# Reading a Nanobody Interface, One Substitution at a Time

The target is a diguanylate cyclase domain from Gammaproteobacteria, a member of the enzyme family that makes the bacterial signalling molecule cyclic di-GMP.

Target sequence: MQYVTTPPLSLIAIDLDHFKAINDQYNHQVGDAVLKEFVHLVQKLLRPSDLLSRTGGEEFAVLLPDTDLEEAGQIAERLRQRLEHCVLAVERQQIRVTISLGVAQYHHPNETIKDWFNSADTLLYRAKRNGRNRVEVEPH

What does the site look like? Its centre is greasy. Strand residues L9, L51, L63 and P65 lie beside helix residues I113, W116 and F117. Around them are more polar stretches: the loop from V4 to P7, the P48 and S49 turn, S53 and T55, and the loop carrying Y106 and H108. A binder here has to cover oil in the middle and satisfy polar groups at the rim.

The binder is a nanobody, a single antibody domain that makes contact mainly through three loops, CDR1, CDR2 and CDR3. Residues are numbered sequentially along each chain, not by an antibody scheme.

Starting design: QVQLVESGGALVQPGGSLRLSCAASGFTSSFLLLRWYRQAPGKEREWVAGMLALLTGTSYEDSVKGRFTISRDDARNTVYLQMNSLKPEDTAVYYCNVLGGKEYWGQGTQVTVSS

Predicted starting complex, target first:
Amino acid sequence: MQYVTTPPLSLIAIDLDHFKAINDQYNHQVGDAVLKEFVHLVQKLLRPSDLLSRTGGEEFAVLLPDTDLEEAGQIAERLRQRLEHCVLAVERQQIRVTISLGVAQYHHPNETIKDWFNSADTLLYRAKRNGRNRVEVEPH
Amino acid sequence: QVQLVESGGALVQPGGSLRLSCAASGFTSSFLLLRWYRQAPGKEREWVAGMLALLTGTSYEDSVKGRFTISRDDARNTVYLQMNSLKPEDTAVYYCNVLGGKEYWGQGTQVTVSS
């Protein structure tokens, strides 16, 4: 009997940098539009089988099937760079926003899904503490 | 032990609708991805739709977007695929797939869209 190996699986945790300041400077309608444009832009960069989910007010997660850590890090950096160089035209405003990202691969079979999510969140927190607008990737 | 059993496949005319069900046993809240795949005659198995088990998030293959909807009923441990506006090219064996620690496959259910 031959067993199929488990394909790699990676997670990107994302937070929009200084999102509260956007709501404070403008209003909630502008903030909501920024989130909407962010989602639109991210989905253009993802494959159809990738899944984007909102996990909080300005927090998001991207699940990457069949994606190892190196490839996930490259995807995260592409997202970061695209946002950094983009001006969002929302509600008649032109807004610049950056993102901080944490990237972790799921480690079969010795890691729980909860631990894997916590790893990505910890890396995201590190990205925010180390200056924001950056990707932190799980050490190998 | 996790087991997945699909049902609801049938012969239907173009433009019709079907709802596929995937009954799961042995499930825990630790599952991550709930997916549907299909394999048409003479083609490789292809991904159709997916959803996160613990978060809100769905995605669809381009050719089914707007016509197919993946959903779940946590109380019944069941995943659904609602298929509307069916076309002959949707003819395939449809497979339920669950990823959570390990990957699990159902045995498949045949959908045939034909006059």

At the start, leucines from all three loops cover the greasy centre. CDR2 adds hydrogen bonds at S53 and P48, and CDR3 adds one at H108. Every structure discussed here is modelled, and every effect on binding is a prediction drawn from those models, not a measurement.

## 1. Candidate S30Y/L99M

Two loops change together. In CDR1, the binder's S30 only grazes the target's I113. In CDR3, the binder's L99 packs against the target's L9. What happens when the small serine becomes a large aromatic tyrosine and the leucine becomes a flexible methionine?

Result: predicted affinity decreases, and the parent sequence stays as it is. The model does not settle where either new side chain goes, so the contacts cannot explain the drop. Nor can the two substitutions be told apart from this candidate alone.

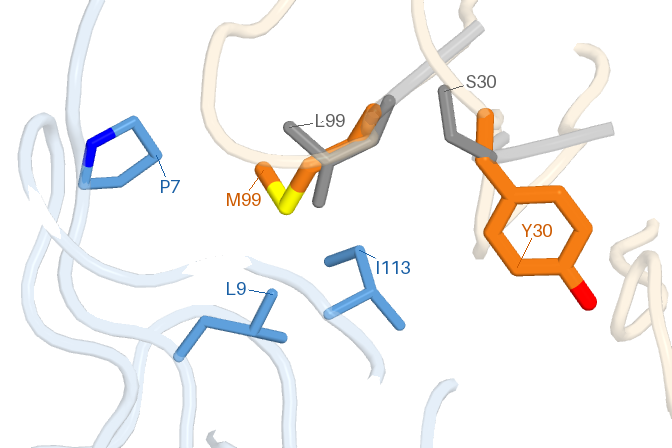
Close-up of S30Y and L99M, with the old side chains gray, the new ones orange, and target residues P7, L9 and I113 in blue. In every panel, a dashed line is a polar contact in that particular model; a bond that most other predictions lack is treated as absent in the text.

## 2. Candidate L33W

L33, in CDR1, packs on the target's L51 and L63, in the greasy strands. Tryptophan is also largely hydrophobic, but much bigger. Does more surface mean a better grip?

Result: predicted affinity decreases, so the parent sequence is kept. The tryptophan has no reliable placement in the model. A likely reason is size: the space that holds a leucine may not accept so bulky a ring system.

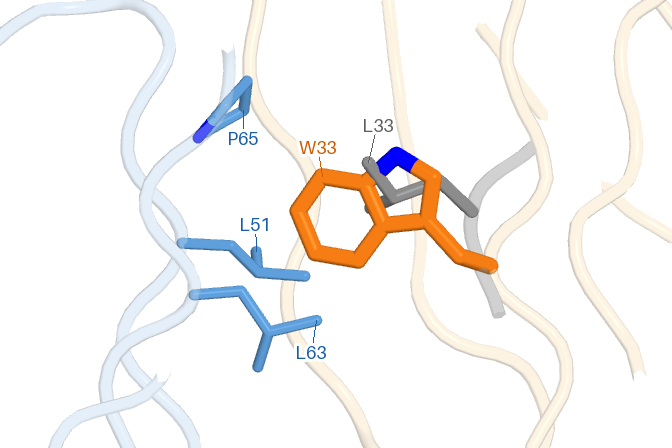
Close-up of L33W, with target residues L51, L63 and P65 drawn.

## 3. Candidate L55I

L55 sits in CDR2 and touches three target residues: S53, T55 and F117. Isoleucine has the same number of atoms and the same oily character, only branched differently. Can the interface tell the two apart?

Result: it seems so, since predicted affinity decreases and the parent sequence remains. The new side chain's position is uncertain. Because size and polarity are matched, the difference in shape is the natural suspect, though the model does not show how it matters.

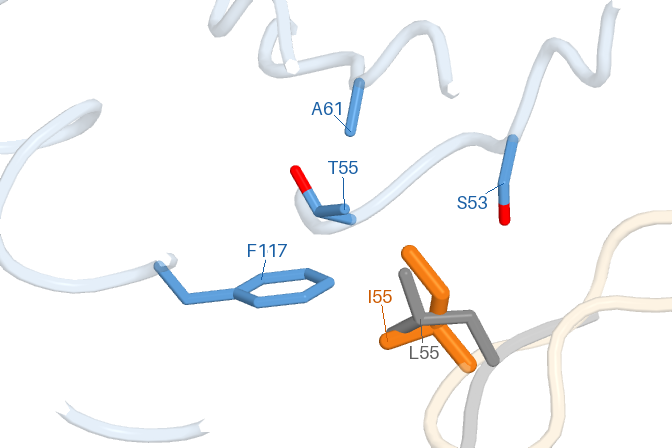
Close-up of L55I, with target residues S53, T55, A61 and F117 drawn.

## 4. Candidate R35I/L52S

R35, at the end of CDR1, has only a light contact with the target's P65. L52, in CDR2, packs on L51 and L63. Here the charged residue turns oily and the oily one turns small and polar. Does the exchange balance out?

Result: predicted affinity decreases, and the parent sequence is unchanged. Neither new side chain is placed with confidence. Serine offers little to a hydrophobic surface, which may contribute, but this pair cannot show how much each substitution matters.

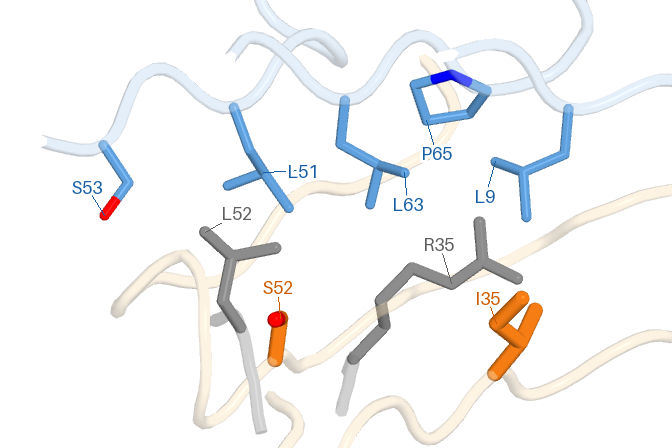
Close-up of R35I and L52S, with target residues L9, L51, S53, L63 and P65 drawn.

## 5. Candidate R35Y/G50W

R35 again touches P65 only lightly, and G50, in CDR2, brushes the target's L51. Both become large aromatics, facing a part of the target rich in leucine. Would two rings add useful cover?

Result: predicted affinity decreases, and the parent sequence carries on. Both rings lack a dependable position in the model. Crowding is a reasonable guess, given how much bulk arrives at once, but the two substitutions remain entangled.

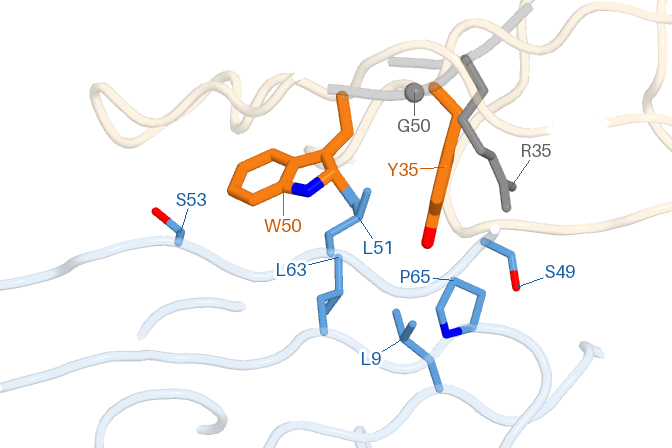
Close-up of R35Y and G50W, with target residues L9, S49, L51, S53, L63 and P65 drawn.

## 6. Candidate S30G

Back to S30 in CDR1, with its slight contact to I113. Glycine removes the side chain altogether. How much was that serine contributing?

Result: predicted affinity is essentially unchanged, and the parent sequence stays in place. Glycine keeps the same faint contact with I113. The inference is simple: the serine's small polar side chain was doing little here.

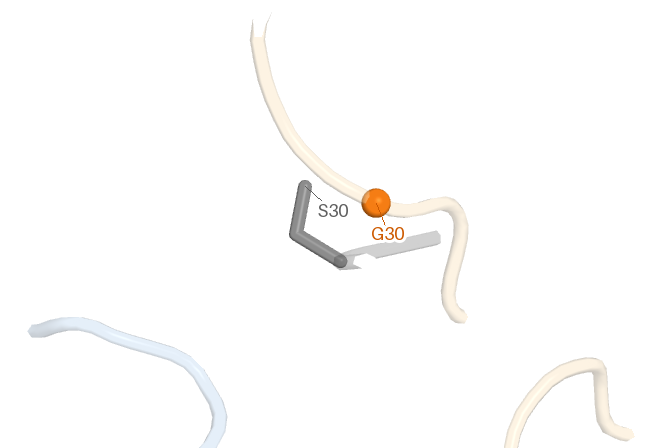
Close-up of S30G, where no target residue is close enough to be drawn.

## 7. Candidate S30E

The same position, the same serine, the same light touch on I113. This time the replacement is longer and negatively charged. The target's K114, a positively charged lysine, is the next residue along from I113. Does charge matter where a small side chain did not?

Result: predicted affinity increases greatly, and S30E joins the parent sequence. Oddly, the listed contact is no stronger than before, still a light touch on I113. Attraction between the glutamate and nearby K114 is a plausible reason, although the model records no firm contact between them.

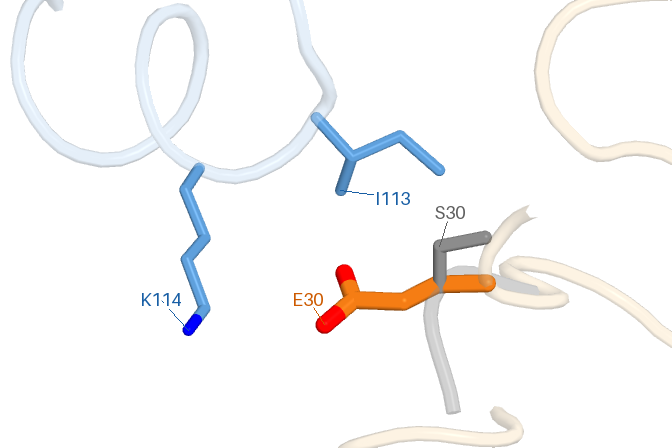
Close-up of S30E, with target residues I113 and K114 drawn.

## 8. Candidate K102L

Now to CDR3. The parent's K102 lies along the target's V4, a hydrophobic residue in the N-terminal loop. Leucine gives up the positive charge and the length. What is lost, and what might be gained?

Result: predicted affinity increases, and K102L is carried forward. The contact moves: L102 packs on H108 instead of V4. An uncharged, oily side chain probably suits this mixed surface better than a lysine, which pays a cost when it is drawn out of water.

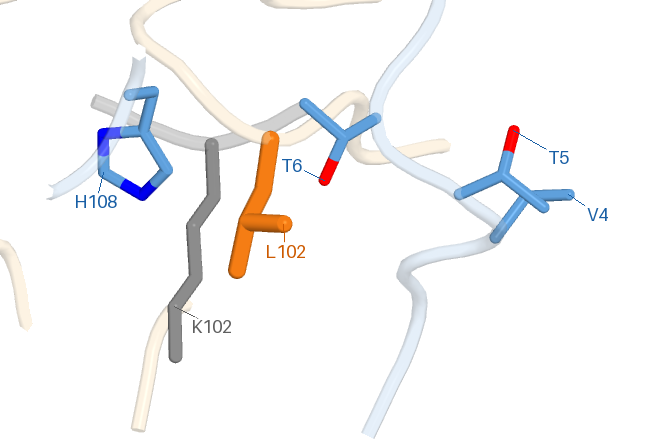
Close-up of K102L, with target residues V4, T5, T6 and H108 drawn.

## 9. Candidate G101D

Beside the new leucine sits G101, which lightly touches the target's T6, Y106 and H108. Aspartate adds a side chain and a negative charge. Can this tight spot in CDR3 use them?

Result: predicted affinity decreases, so the parent sequence is retained. D101 makes the same light contacts as the glycine did, but its neighbour L102 no longer packs on H108. That lost packing is a likely part of the cost.

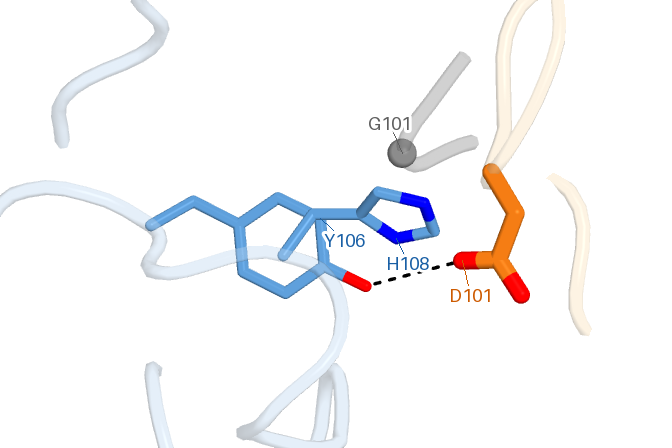
Close-up of G101D, with target residues Y106 and H108 drawn.

## 10. Candidate S29E

S29, in CDR1, has no lasting contact with the target. It sits next to E30, so this substitution places two negative charges side by side. Do they help or hinder?

Result: predicted affinity increases, and S29E enters the parent sequence. E29 now brushes H108. Histidine can carry a positive charge, so a mild electrostatic attraction may be at work, though so light a contact is thin evidence.

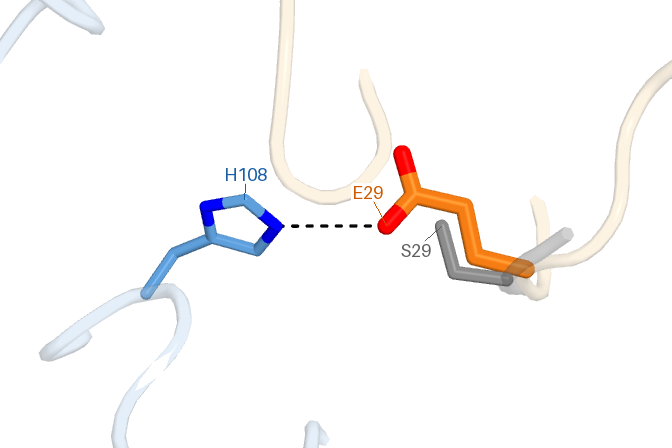
Close-up of S29E, with target residue H108 drawn.

## 11. Candidate R35G/T56D

R35 still touches P65 lightly. T56, in CDR2, uses its backbone to hydrogen bond with the target's S53. One substitution strips away a long side chain; the other brings in a negative charge. Can the loop keep its hold on S53?

Result: predicted affinity decreases sharply, and the parent sequence stands. Neither new residue is confidently placed, so the fate of the S53 hydrogen bond is unclear. The contacts do not explain the fall, and the pair does not reveal which substitution is responsible.

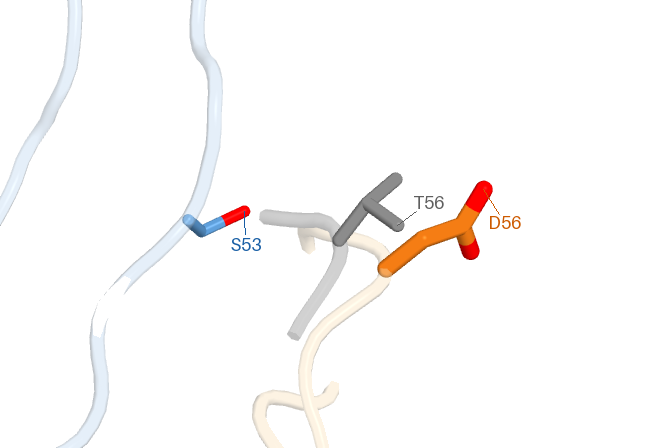
Close-up of R35G and T56D, with target residue S53 drawn.

## 12. Candidate L99I

L99, in CDR3, packs on the target's L9. Isoleucine keeps the size and the oiliness and changes only the branching. Does position 99 notice?

Result: predicted affinity is practically the same, and the parent sequence is kept. I99 still packs on L9. Elsewhere, T56 gains a hydrogen bond to S53 while L33 loses its packing on L51. A similar hydrophobic side chain seems to serve equally well here.

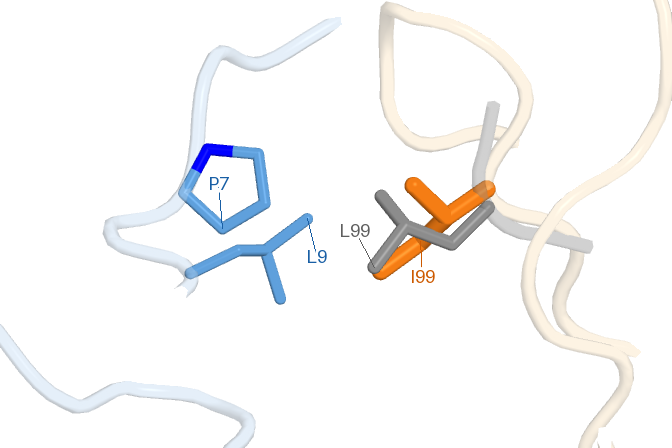
Close-up of L99I, with target residues P7 and L9 drawn.

## 13. Candidate L99F

The same leucine, still against L9, now becomes an aromatic phenylalanine. The target's Y106 is nearby. Is a larger, flatter side chain worth having?

Result: predicted affinity decreases, and the parent sequence does not change. Yet the contacts look richer: F99 packs on both L9 and Y106, and T56 gains a hydrogen bond to S53. They do not explain the loss. It is a useful warning that more contacts need not mean stronger predicted binding.

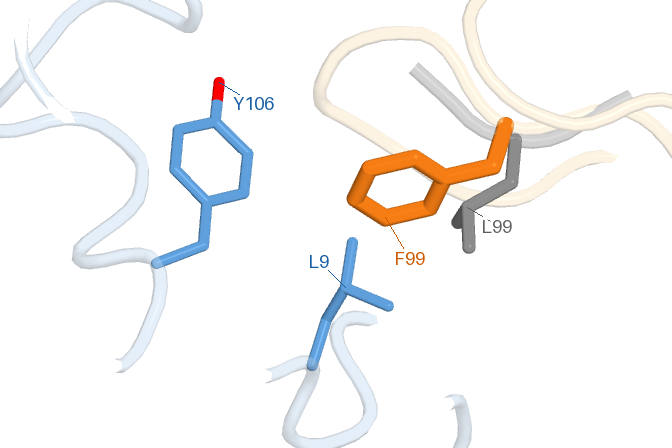
Close-up of L99F, with target residues L9 and Y106 drawn.

## 14. Candidate T56G

T56 hydrogen bonds to S53 through its backbone, which every amino acid has. So does the side chain matter at all? Glycine is the test.

Result: predicted affinity decreases sharply, leaving the parent sequence as before. G56 has no steady contact with the target. L55 picks up a backbone hydrogen bond to S53, but L54 stops packing on I113. Glycine makes a chain more flexible, so the loop may no longer be held in a productive shape.

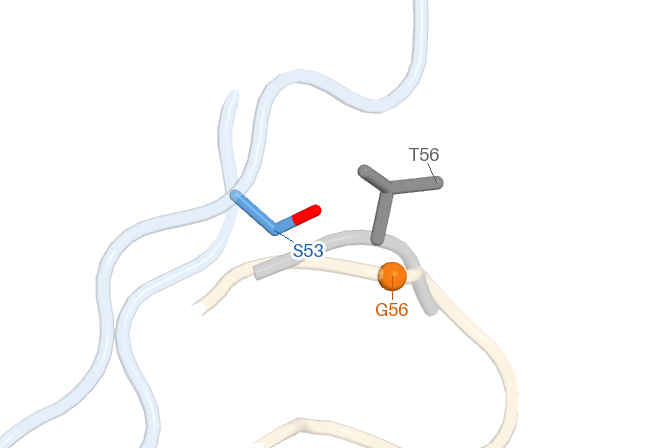
Close-up of T56G, with target residue S53 drawn.

## 15. Candidate L55F

L55 packs on S53, T55 and F117. Since F117 is itself aromatic, could a phenylalanine pair with it to advantage?

Result: predicted affinity decreases, and the parent sequence holds. F55 still packs on T55 and F117 but gives up S53, and L54 again loses its packing on I113. The larger ring probably fits this place less well than leucine.

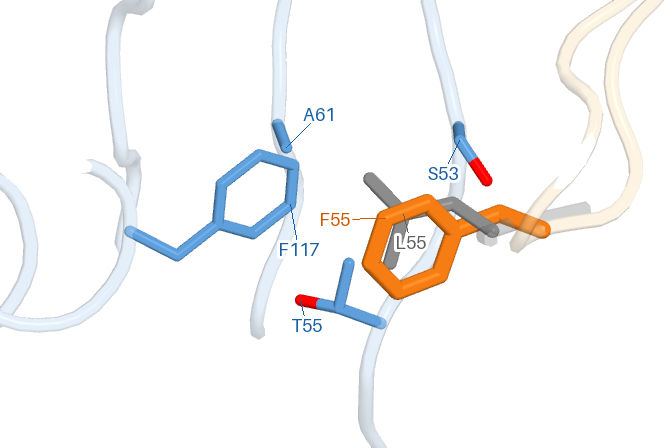
Close-up of L55F, with target residues S53, T55, A61 and F117 drawn.

## 16. Candidate L52V

L52 packs on L51 and L63, in the greasy centre. Valine is just as hydrophobic in kind, but smaller. How much can so modest a trim matter?

Result: predicted affinity decreases sharply, and the parent sequence is retained. V52 packs on the same two residues, so the list of contacts does not account for so large a drop. The smaller side chain may fill the space less completely.

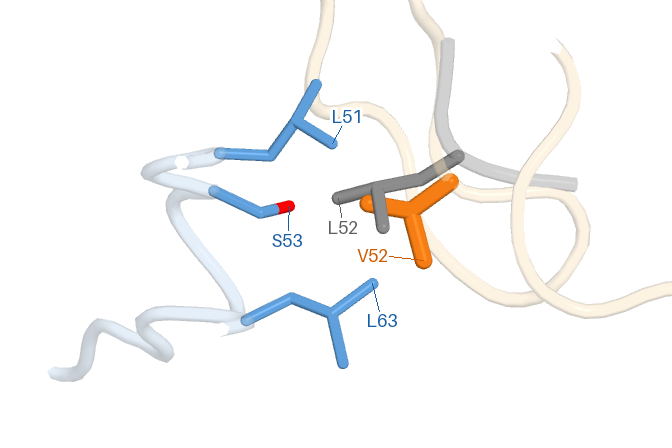
Close-up of L52V, with target residues L51, S53 and L63 drawn.

## 17. Candidate L32I/T56S

In CDR1, L32 packs on I113, W116 and F117. In CDR2, T56 holds S53 through its backbone. Both substitutions are conservative: leucine to isoleucine, threonine to the slightly smaller serine. Do such quiet changes register?

Result: predicted affinity increases, and both substitutions are carried forward. I32 gives up F117 but packs on L9, L63, Y106, I113 and W116, while S56 keeps the backbone hydrogen bond to S53. The broader hydrophobic contact of I32 may help, but the pair was not separated, so the credit stays shared.

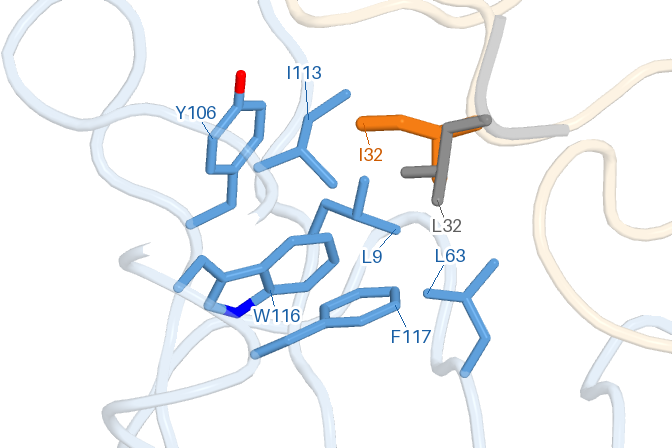
Close-up of L32I, with target residues L9, L63, Y106, I113, W116 and F117 drawn.

## Where the sequence stands

The best design overall carries S29E, S30E, L32I, T56S and K102L. Its predicted affinity is much higher than that of the starting design, and its modelled interface is confident.

Final design: QVQLVESGGALVQPGGSLRLSCAASGFTEEFILLRWYRQAPGKEREWVAGMLALLSGTSYEDSVKGRFTISRDDARNTVYLQMNSLKPEDTAVYYCNVLGGLEYWGQGTQVTVSS

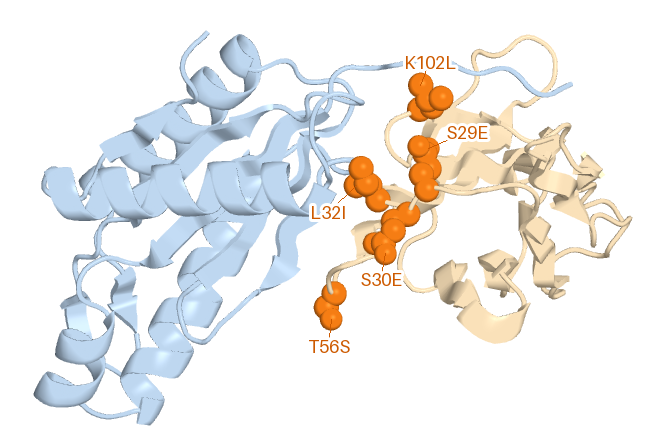
The whole final complex, with the target pale blue, the binder pale orange, and the side chains that differ from the start as orange spheres.

## What does this target want from a binder?

For the greasy centre, the predictions favor hydrophobic side chains of the right size and shape. Position 52 wants leucine: valine alone costs a great deal, and serine did poorly in a pair. Position 55 also wants leucine, since both isoleucine and phenylalanine lower predicted affinity. Position 33 prefers leucine to tryptophan. Position 99 accepts leucine or isoleucine, but not phenylalanine. Isoleucine at 32 looks favorable, though it was tested only alongside T56S.

At the rim, the predictions favor negative charge in CDR1. Glutamate at 30 gives a large gain where glycine changes nothing, and glutamate at 29 adds more; K114 and H108 are the likely, unproven partners. In CDR3, position 102 prefers leucine to lysine, and position 101 is best left as glycine rather than aspartate.

Position 56 needs a residue that keeps the CDR2 backbone bonded to S53. Threonine and serine both do so, while glycine is very costly. Aspartate also fared badly, but only together with R35G. Every change at R35 came in a losing pair, so the caution there is to leave it alone, not to blame it.

What should be avoided? Chiefly, added bulk in the centre, and the assumption that more contacts bring stronger binding. W47, S59, E103 and Y104 also touch the target in the final model, but they were never varied, so their importance remains an open question.